Scientist: What is the target, and where does the binder sit on it?

Colleague: It is a bacterial toxin of the BrnT family. The site centres on a loop bearing a proline and a phenylalanine, with neighbouring helices, strands and loops around it. No binding has been measured; the structures and outcomes are all computed predictions.

Scientist: The target sequence is: MDVYFVLNGVTFVWNEEKAWINPSNHDGVTFQQATEAFFDPFLVVVDASRNDEQRDAVIGLDRRWNLLYVVYIERENDIIRIISARKATRKEREYYES

The starting design, a helical minibinder of 87 residues, is: MILEYFKKLRKYFDKIRAKLRRDGQAYEIDAVKAIFRRVADKFVALLAKKREAAKRFGDKVFGALDDYVRGRITIDELLAKLEELLQ

Predicted structure:
């Protein structure tokens, strides 16, 4: 059920069903689109932990200049697991631009 | 490696922007942004082909950024060093 996707020599992985559902829950944002945010030279990483699950999020621009909020887990061997993706809020954009 | 590189790059950008503002050189911020995009592009291109070359390039970039932040070189010298690394 895991999908592996390579962009610019970096390996991303995600759950197929979560990727399929994500656009319907998040204004059409796909996990493939979300991988692009990881190559924004001005990306910011923030804590996205919930309960006891340690998670981070990237706030970064995709190739079409949409600012995204992408929850991920960094795995061994530089693999990045994408958990969820959405457009950044106004506050998150202000943080990114500050 | 990619996230470690970009997280560190952003931290240096924030420090450089702050120093430029303190030194009355805020007009250089756009030049720094432009060259940072080119530096990031080269790192990505190197990482896709040769991980060790990407690491060496990154180390040289961070060394130059640190030299500026610590006052060892001027902004003009930083921009020149980064241009040299992009050749």
């Amino acid at each position: 059920m895991d999908v592996y996707f390579v962009l610019n020599g970096v390996t991303f992985v995600w759950n197929e069903e979560k990727a399929w559902i994500n656009p319907s829950n998040h204004d059409g944002v796909t996990f493939q689109q979300a991988t692009e945010a990881f190559f924004d030279p001005f990306l910011v990483v923030v804590d996205a932990s919930r309960n006891d699950e340690q998670r981070d999020a990237v706030i970064g621009l995709d190739r079409r200049w949409n600012l995204l909020y992408v929850v991920y887990i960094e795995r061994e061997n530089d693999i990045i697991r994408i958990i969820s993706a959405r457009k950044a809020t106004r506050k998150e954009r202000e943080y990114y631009e500050s | 490696m990619i996230l470690e590189y970009f997280k560190k790059l952003r931290k240096y950008f924030d420090k450089i922007r702050a120093k430029l503002r303190r030194d009355g050189q805020a007009y250089e911020i756009d030049a720094v942004k432009a060259i940072f995009r080119r530096v990031a592009d080269k790192f990505v291109a190197l990482l896709a082909k040769k991980r060790e070359a990407a690491k060496r390039f990154g180390d040289k970039v961070f060394g130059a950024l640190d030299d500026y932040v610590r006052g060892r070189i001027t902004i003009d010298e930083l921009l020149a060093k980064l241009e040299e690394l992009l050749q």

We compare each mutant with the parent sequence, meaning the best design so far. In the binder's second helix, Lys33 rests against target Phe42, and Val44 against target Asn8 and Phe39. Would Lys33Trp+Val44His help or hurt the interaction?

Colleague: Hurt, and badly, in the prediction. The binder can no longer be placed reliably, so there are no new contacts to interpret. Both changes bring in rings that may crowd the interface, but this mutant cannot separate their effects.

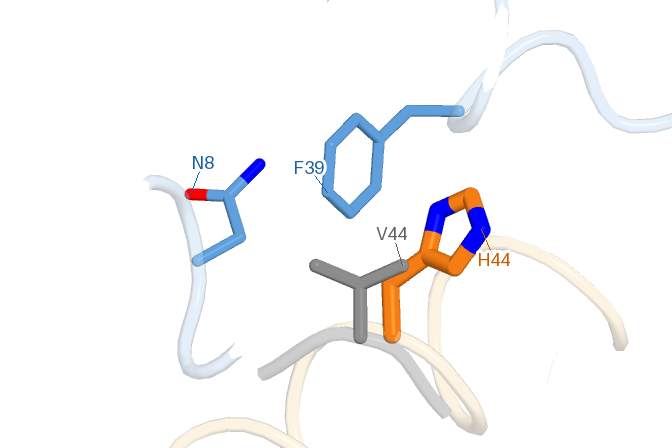
Val44His beside target Asn8 and Phe39, with the old side chain gray, the new one orange and target residues blue. The close-ups each come from a single predicted structure, whose polar contacts are dashed; the discussion ignores those that don't recur across predictions.

Scientist: Binder Met1 makes a backbone hydrogen bond to target Asp78, and Phe13, in the first helix, lies against target Phe42. Is Met1Thr+Phe13Val harmful or helpful to the complex?

Colleague: Harmful, as modelled. Val13 still meets target Phe42, but Thr1 only grazes Asp78, and binder Arg51 loses its salt bridge to that aspartate. Binder Leu3 also shifts its contacts. Either the smaller side chain at 13 or the disturbed chain end could be responsible.

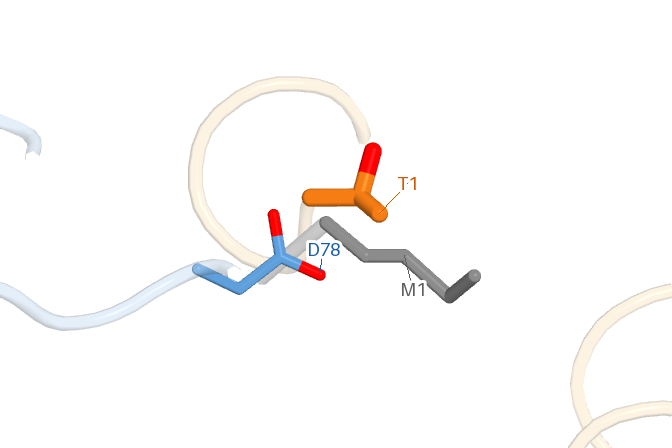
Met1Thr shown with target Asp78.

Scientist: Return to binder Val44, which touches target Asn8 and Phe39. Rate Val44Asn as a modification to binding.

Colleague: Neutral is the prediction, so the parent sequence stays. Asn44 keeps only the Phe39 contact. Binder Ala48 now meets target Asn8, while binder Arg37 leaves target Pro41. The gains and losses may simply cancel.

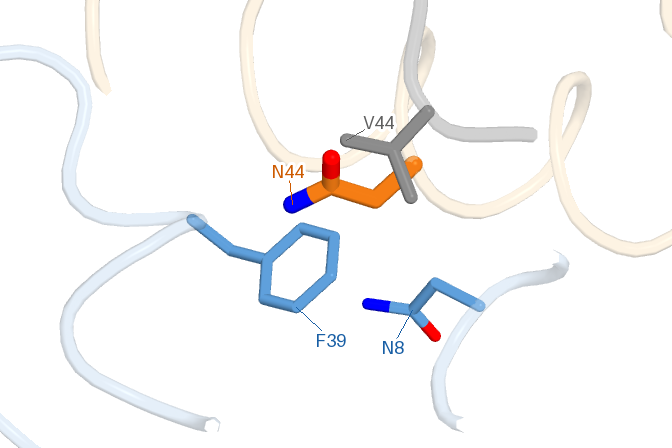
Val44Asn shown with target Asn8 and Phe39.

Scientist: Arg10, in the binder's first helix, hydrogen-bonds to the backbone of target Phe42 and Tyr96 and leans on target Phe42 and Val44. How would Arg10Ile change engagement?

Colleague: It is predicted to weaken engagement severely, leaving no dependable arrangement of the two chains. Isoleucine is short and branched, and its side chain cannot donate hydrogen bonds, so it probably fails to tie those two stretches of target backbone to the binder.

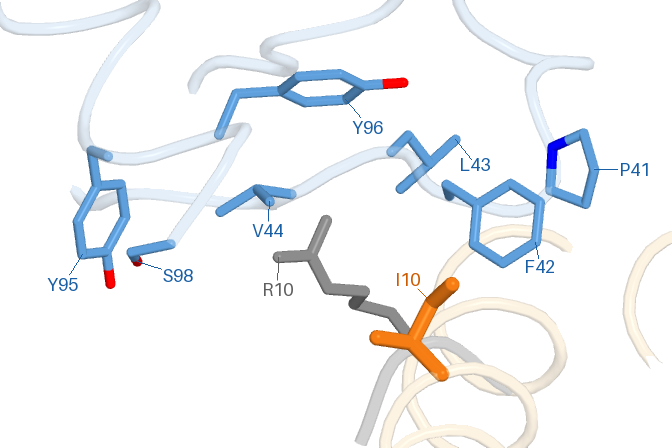
Arg10Ile among target residues including Phe42, Val44 and Tyr96.

Scientist: Arg51, in the binder's third helix, forms a salt bridge with target Asp78. Would Arg51Lys help or hurt?

Colleague: Neither, really, by the prediction, and it is not kept. Lys51 retains the positive charge but makes no lasting contact with the target, which suggests that this salt bridge contributes little.

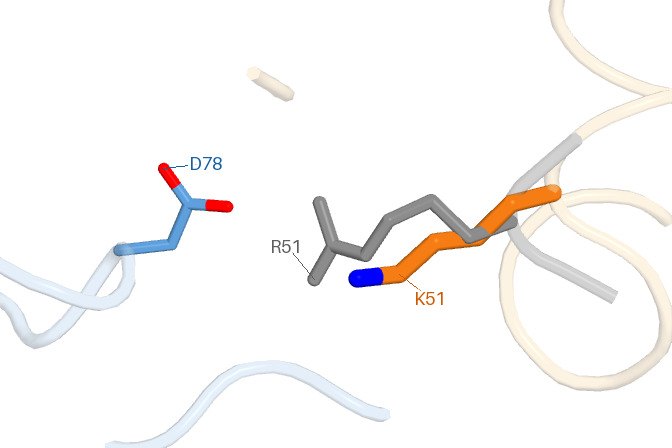
Arg51Lys shown with target Asp78.

Scientist: Binder Phe13 sets its ring against target Phe42. Is Phe13Leu on its own harmful or helpful?

Colleague: Harmful, the prediction says. Leu13 still touches Phe42, so the list of partners does not explain it. Plausibly a broad aromatic face covers the target's ring better than a smaller aliphatic group, which would also fit the valine mutant.

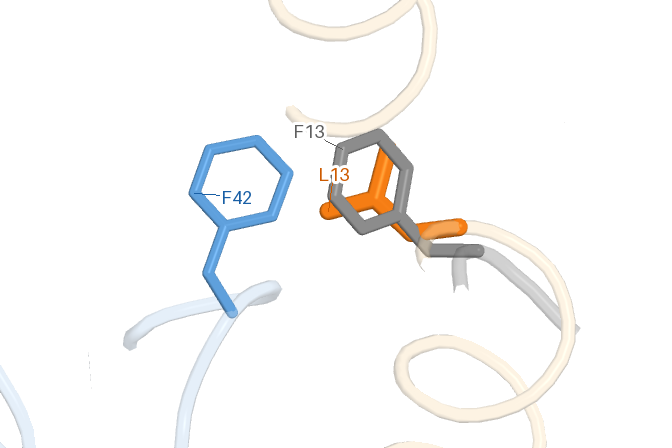
Phe13Leu beside target Phe42.

Scientist: Binder Ile2, at the start of the first helix, contacts target Val10 and Phe39. Leu47, in the second helix, has no consistent partner on the target. Rate Ile2Val+Leu47His.

Colleague: Beneficial, as computed, and this mutant becomes the parent sequence. Val2 keeps both contacts, and His47 brushes target Asn8, Gly9 and Asp78. Binder Leu3 gains target Leu43, while binder Val44 loses target Phe39. Histidine may suit those polar loops better than leucine, but neither change can be credited alone.

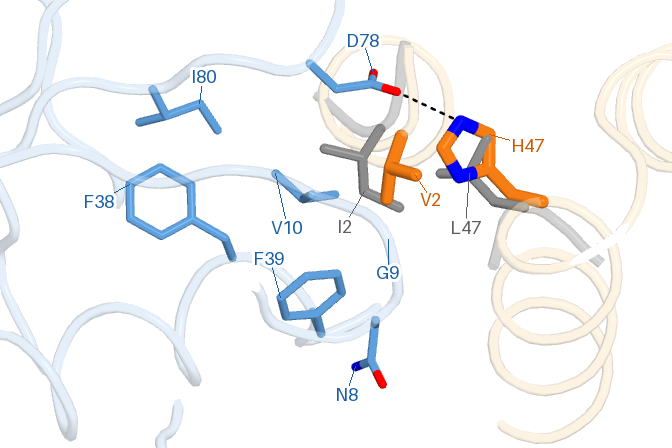
Ile2Val+Leu47His with target residues including Asn8, Gly9, Val10, Phe39 and Asp78.

Scientist: In this parent sequence, binder Val44 touches only target Asn8. How would Val44Asn change engagement here?

Colleague: It strengthens the modelled engagement and is carried forward. Asn44 stays against Asn8, and binder His47 now hydrogen-bonds to that target residue's backbone. Binder Ala48 also reaches Asn8, and binder Arg37 meets target Trp65. A small polar side chain may let the second helix settle against the loop. Since the same change is neutral in the starting design, its value appears to depend on its neighbours, perhaps His47.

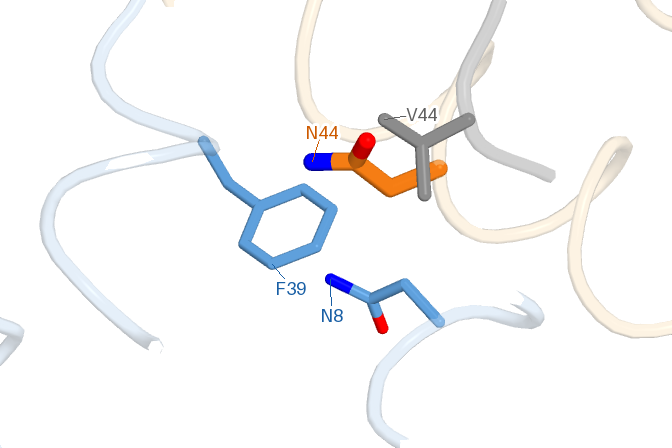
Val44Asn next to target Asn8 and Phe39.

Scientist: Ala40, in the binder's second helix, sits against target Pro41. Would Ala40Lys help or hurt?

Colleague: It is expected to hurt. Lys40 still contacts Pro41, but a methyl group probably fits against that nonpolar ring more comfortably than a long side chain whose charged tip needs water.

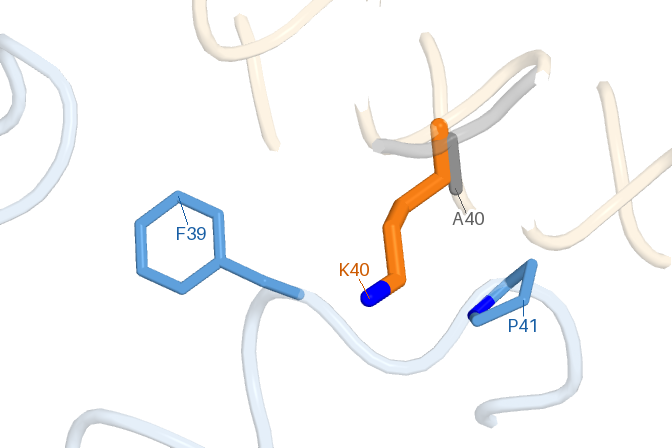
Ala40Lys shown with target Phe39 and Pro41.

Scientist: Binder Val2 lies against target Val10 and Phe39. Is Val2Met harmful or helpful to the complex?

Colleague: Harmful, in the prediction. Met2 has the same partners, so the contacts offer no clear cause. Compact, rigid valine may fit this hydrophobic patch better than a longer, flexible chain.

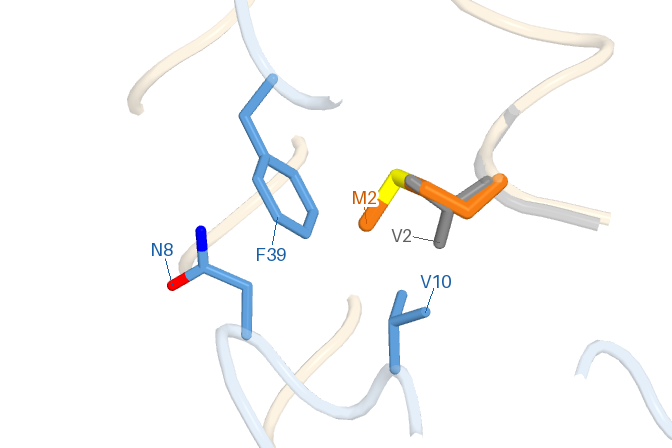
Val2Met shown with target Asn8, Val10 and Phe39.

Scientist: Lys7, in the binder's first helix, touches target Val45. Rate Lys7Glu as a modification to binding.

Colleague: Most likely harmful, going by the prediction, although Glu7 keeps that contact. Charge is a possible reason: the site includes acidic residues such as target Asp40 and Glu74, and reversing a positive charge could make the approach less favorable. No specific repelling pair appears, though.

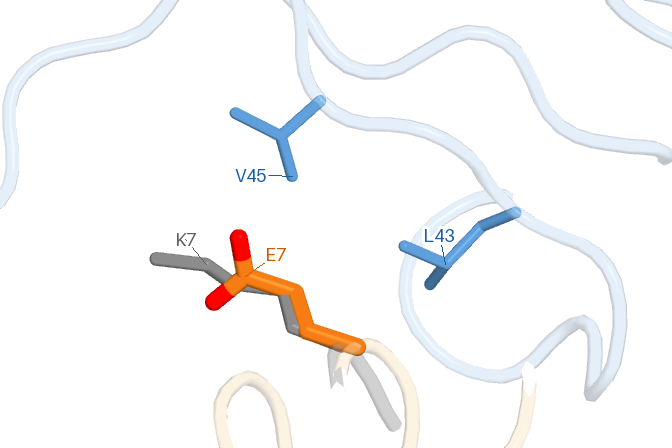
Lys7Glu beside target Leu43 and Val45.

Scientist: Binder Phe13 contacts target Phe42, and binder Asn44 contacts target Asn8. How would Phe13Tyr+Asn44Phe change engagement?

Colleague: It greatly weakens predicted engagement. Tyr13 stays on Phe42, and Phe44 touches target Phe39 as well as Asn8, so an added contact need not mean a better fit. The ring at 44 may be too bulky, or the tyrosine hydroxyl poorly accommodated; the pair leaves that open.

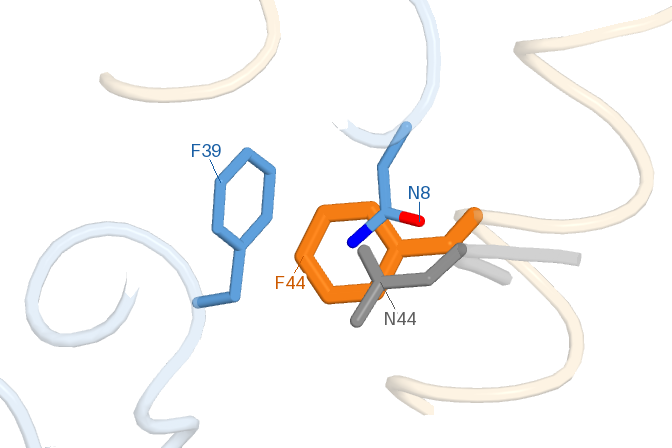
Asn44Phe shown with target Asn8 and Phe39.

Scientist: Take binder Asn44 alone, still against target Asn8. Would Asn44His help or hurt?

Colleague: Hurt, by a large predicted margin. His44 adds target Phe39, and binder Arg37 gains target Pro41, but binder Val2 and Phe6 both lose Phe39, and His47 loses its hydrogen bond to target Asn8. A ring here seems to displace its neighbours, consistent with the poor showing of both double mutants with a ring at 44.

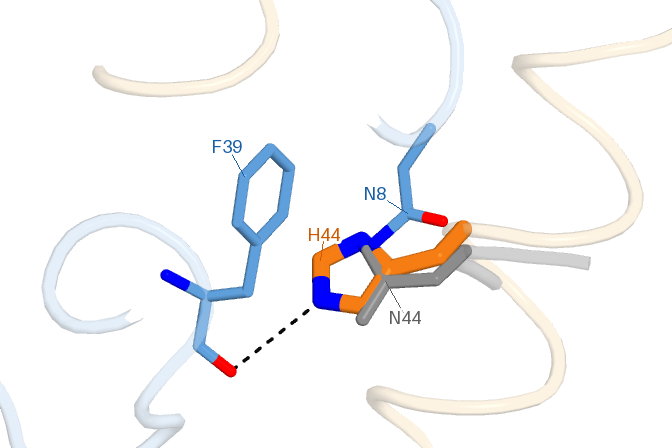
Asn44His shown with target Asn8 and Phe39.

Scientist: Binder Met1 now rests on target Asp78 and Ile80. Is Met1Thr by itself harmful or helpful?

Colleague: Neither; it is computed to be roughly neutral, and Met1 stays. Thr1 keeps Asp78 and gives up Ile80, so the chain end seems tolerant. That points toward Phe13Val as the trouble in the earlier pair, though the parent sequence differs.

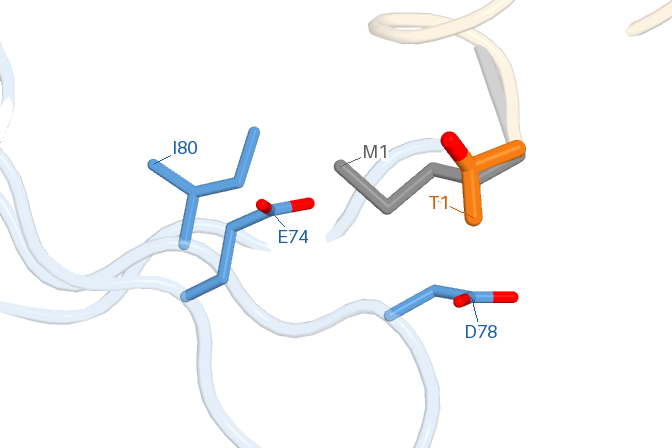
Met1Thr near target Glu74, Asp78 and Ile80.

Scientist: Phe6, in the binder's first helix, sits among target Phe39, Pro41 and Leu43. Rate Phe6Met.

Colleague: Beneficial, according to the prediction, and it joins the parent sequence. Met6 holds all of those partners and adds target Asp40, while binder Arg10 gains a backbone-to-backbone hydrogen bond with target Pro41. Methionine is hydrophobic yet flexible, so it may follow the loop's contour and let the helix sit closer than a rigid ring allows.

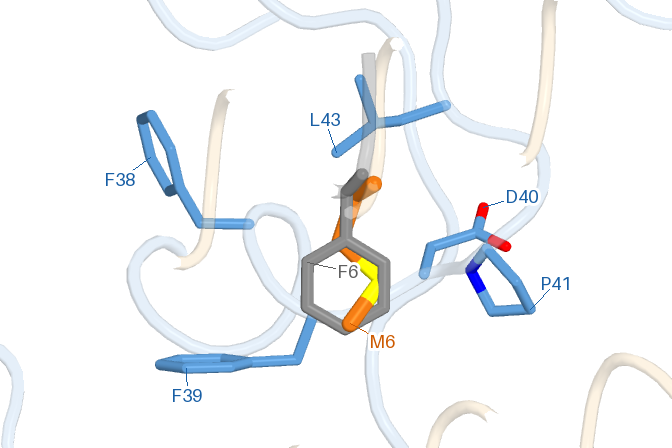
Phe6Met among target Phe38, Phe39, Asp40, Pro41 and Leu43.

Scientist: Alongside that bond, binder Arg10 still bonds to the backbone of target Phe42 and Tyr96 and touches target Phe42 and Val44. How would Arg10Thr change engagement?

Colleague: It weakens engagement, as modelled. Thr10 keeps the backbone bond and the contact with Phe42, and hydrogen-bonds to the backbone of target Pro41 and Leu43. It does not reach target Tyr96 or Val44, however. Nearby bonds apparently replace only part of what the long arginine provides.

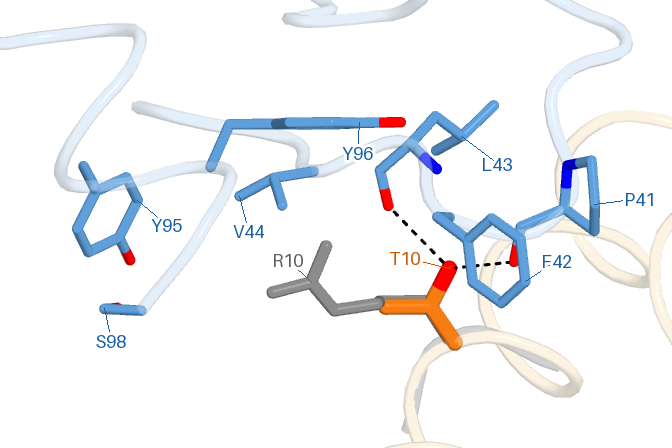
Arg10Thr with target residues including Pro41, Phe42, Leu43 and Tyr96.

Scientist: With that arginine in place, binder Ala48, in the second helix, touches target Asn8. Would Arg10Ala+Ala48Tyr help or hurt?

Colleague: Hurt, and the predicted loss is large. Ala10 retains only the backbone bond to target Pro41 and contact with Phe42. Tyr48 meets target Asn8 and Gly9, but binder His47 loses its hydrogen bond, Met6 leaves target Asp40, and Arg37 leaves target Trp65. Removing arginine probably costs something, given the other mutants at 10, and tyrosine may also crowd the loop.

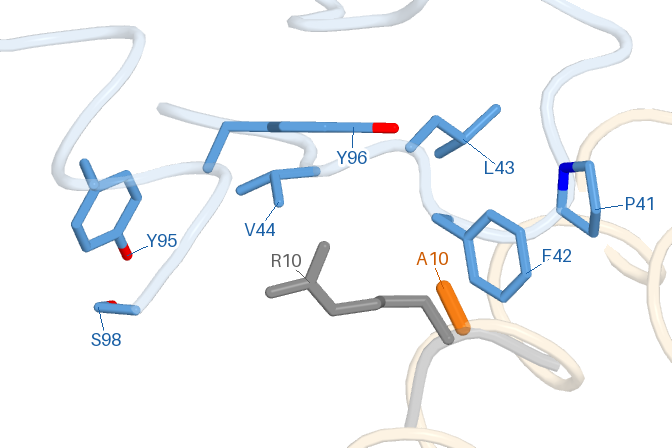
Arg10Ala with target residues including Pro41, Phe42, Val44 and Tyr96.

Scientist: Binder Phe13 and Phe36 meet target Phe42 from the first and second helices. Is Phe13Leu+Phe36Leu harmful or helpful?

Colleague: Harmful, as computed. Both leucines still touch Phe42, while binder Asn44 loses target Asn8. Smaller side chains may enclose the ring less snugly. Phe13Leu alone is unfavorable in the starting design, so the cost of Phe36Leu remains unknown.

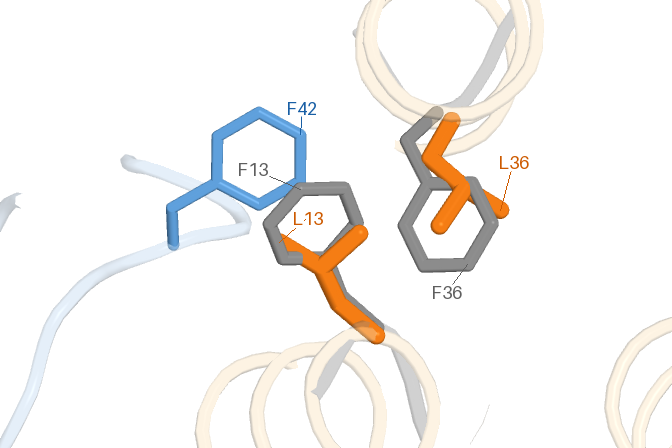
Phe13Leu+Phe36Leu around target Phe42.

Scientist: Binder Lys7 rests on target Val45. Rate Lys7Leu as a modification to binding.

Colleague: Most likely neutral, by the prediction, and it is not carried forward. Leu7 touches target Leu43 as well as Val45. A positive charge therefore seems dispensable here, and glutamate's drawback may be its negative charge beside a hydrophobic patch.

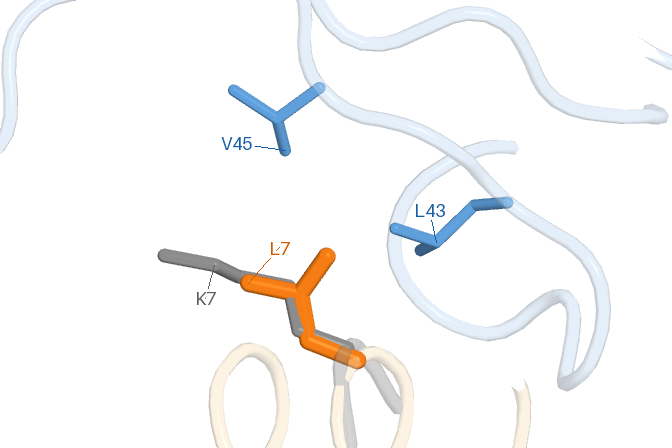
Lys7Leu beside target Leu43 and Val45.

Scientist: Which design ranks highest overall?

Colleague: The one carrying Ile2Val+Phe6Met+Val44Asn+Leu47His. It is predicted to be far better than the start, with a confidently modelled interface. Its sequence is: MVLEYMKKLRKYFDKIRAKLRRDGQAYEIDAVKAIFRRVADKFNALHAKKREAAKRFGDKVFGALDDYVRGRITIDELLAKLEELLQ

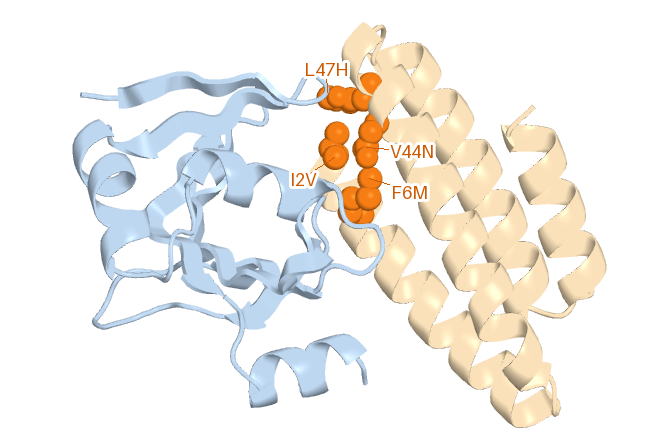
The whole final complex, with the target pale blue, the binder pale orange and side chains that differ from the start as orange spheres.

Scientist: So what does this target want from a binder?

Colleague: The predictions favor a close fit around target Pro41 and Phe42. On the binder, that means arginine at 10, reaching the backbone of target Phe42 and Tyr96, and phenylalanine at 13, which flanks Phe42 together with binder Phe36. Against target Pro41, they favor flexible methionine at 6 and small alanine at 40. Toward target Asn8, Val10 and Phe39, the preferred combination is compact valine at 2, small polar asparagine at 44 and a hydrogen-bonding histidine at 47.

They disfavor shortening binder Arg10, a ring at 44, a smaller aliphatic residue at 13, lysine at 40, methionine at 2 and glutamate at 7. There appears to be more freedom elsewhere, since threonine at 1, leucine at 7 and lysine at 51 each leave predicted binding about the same.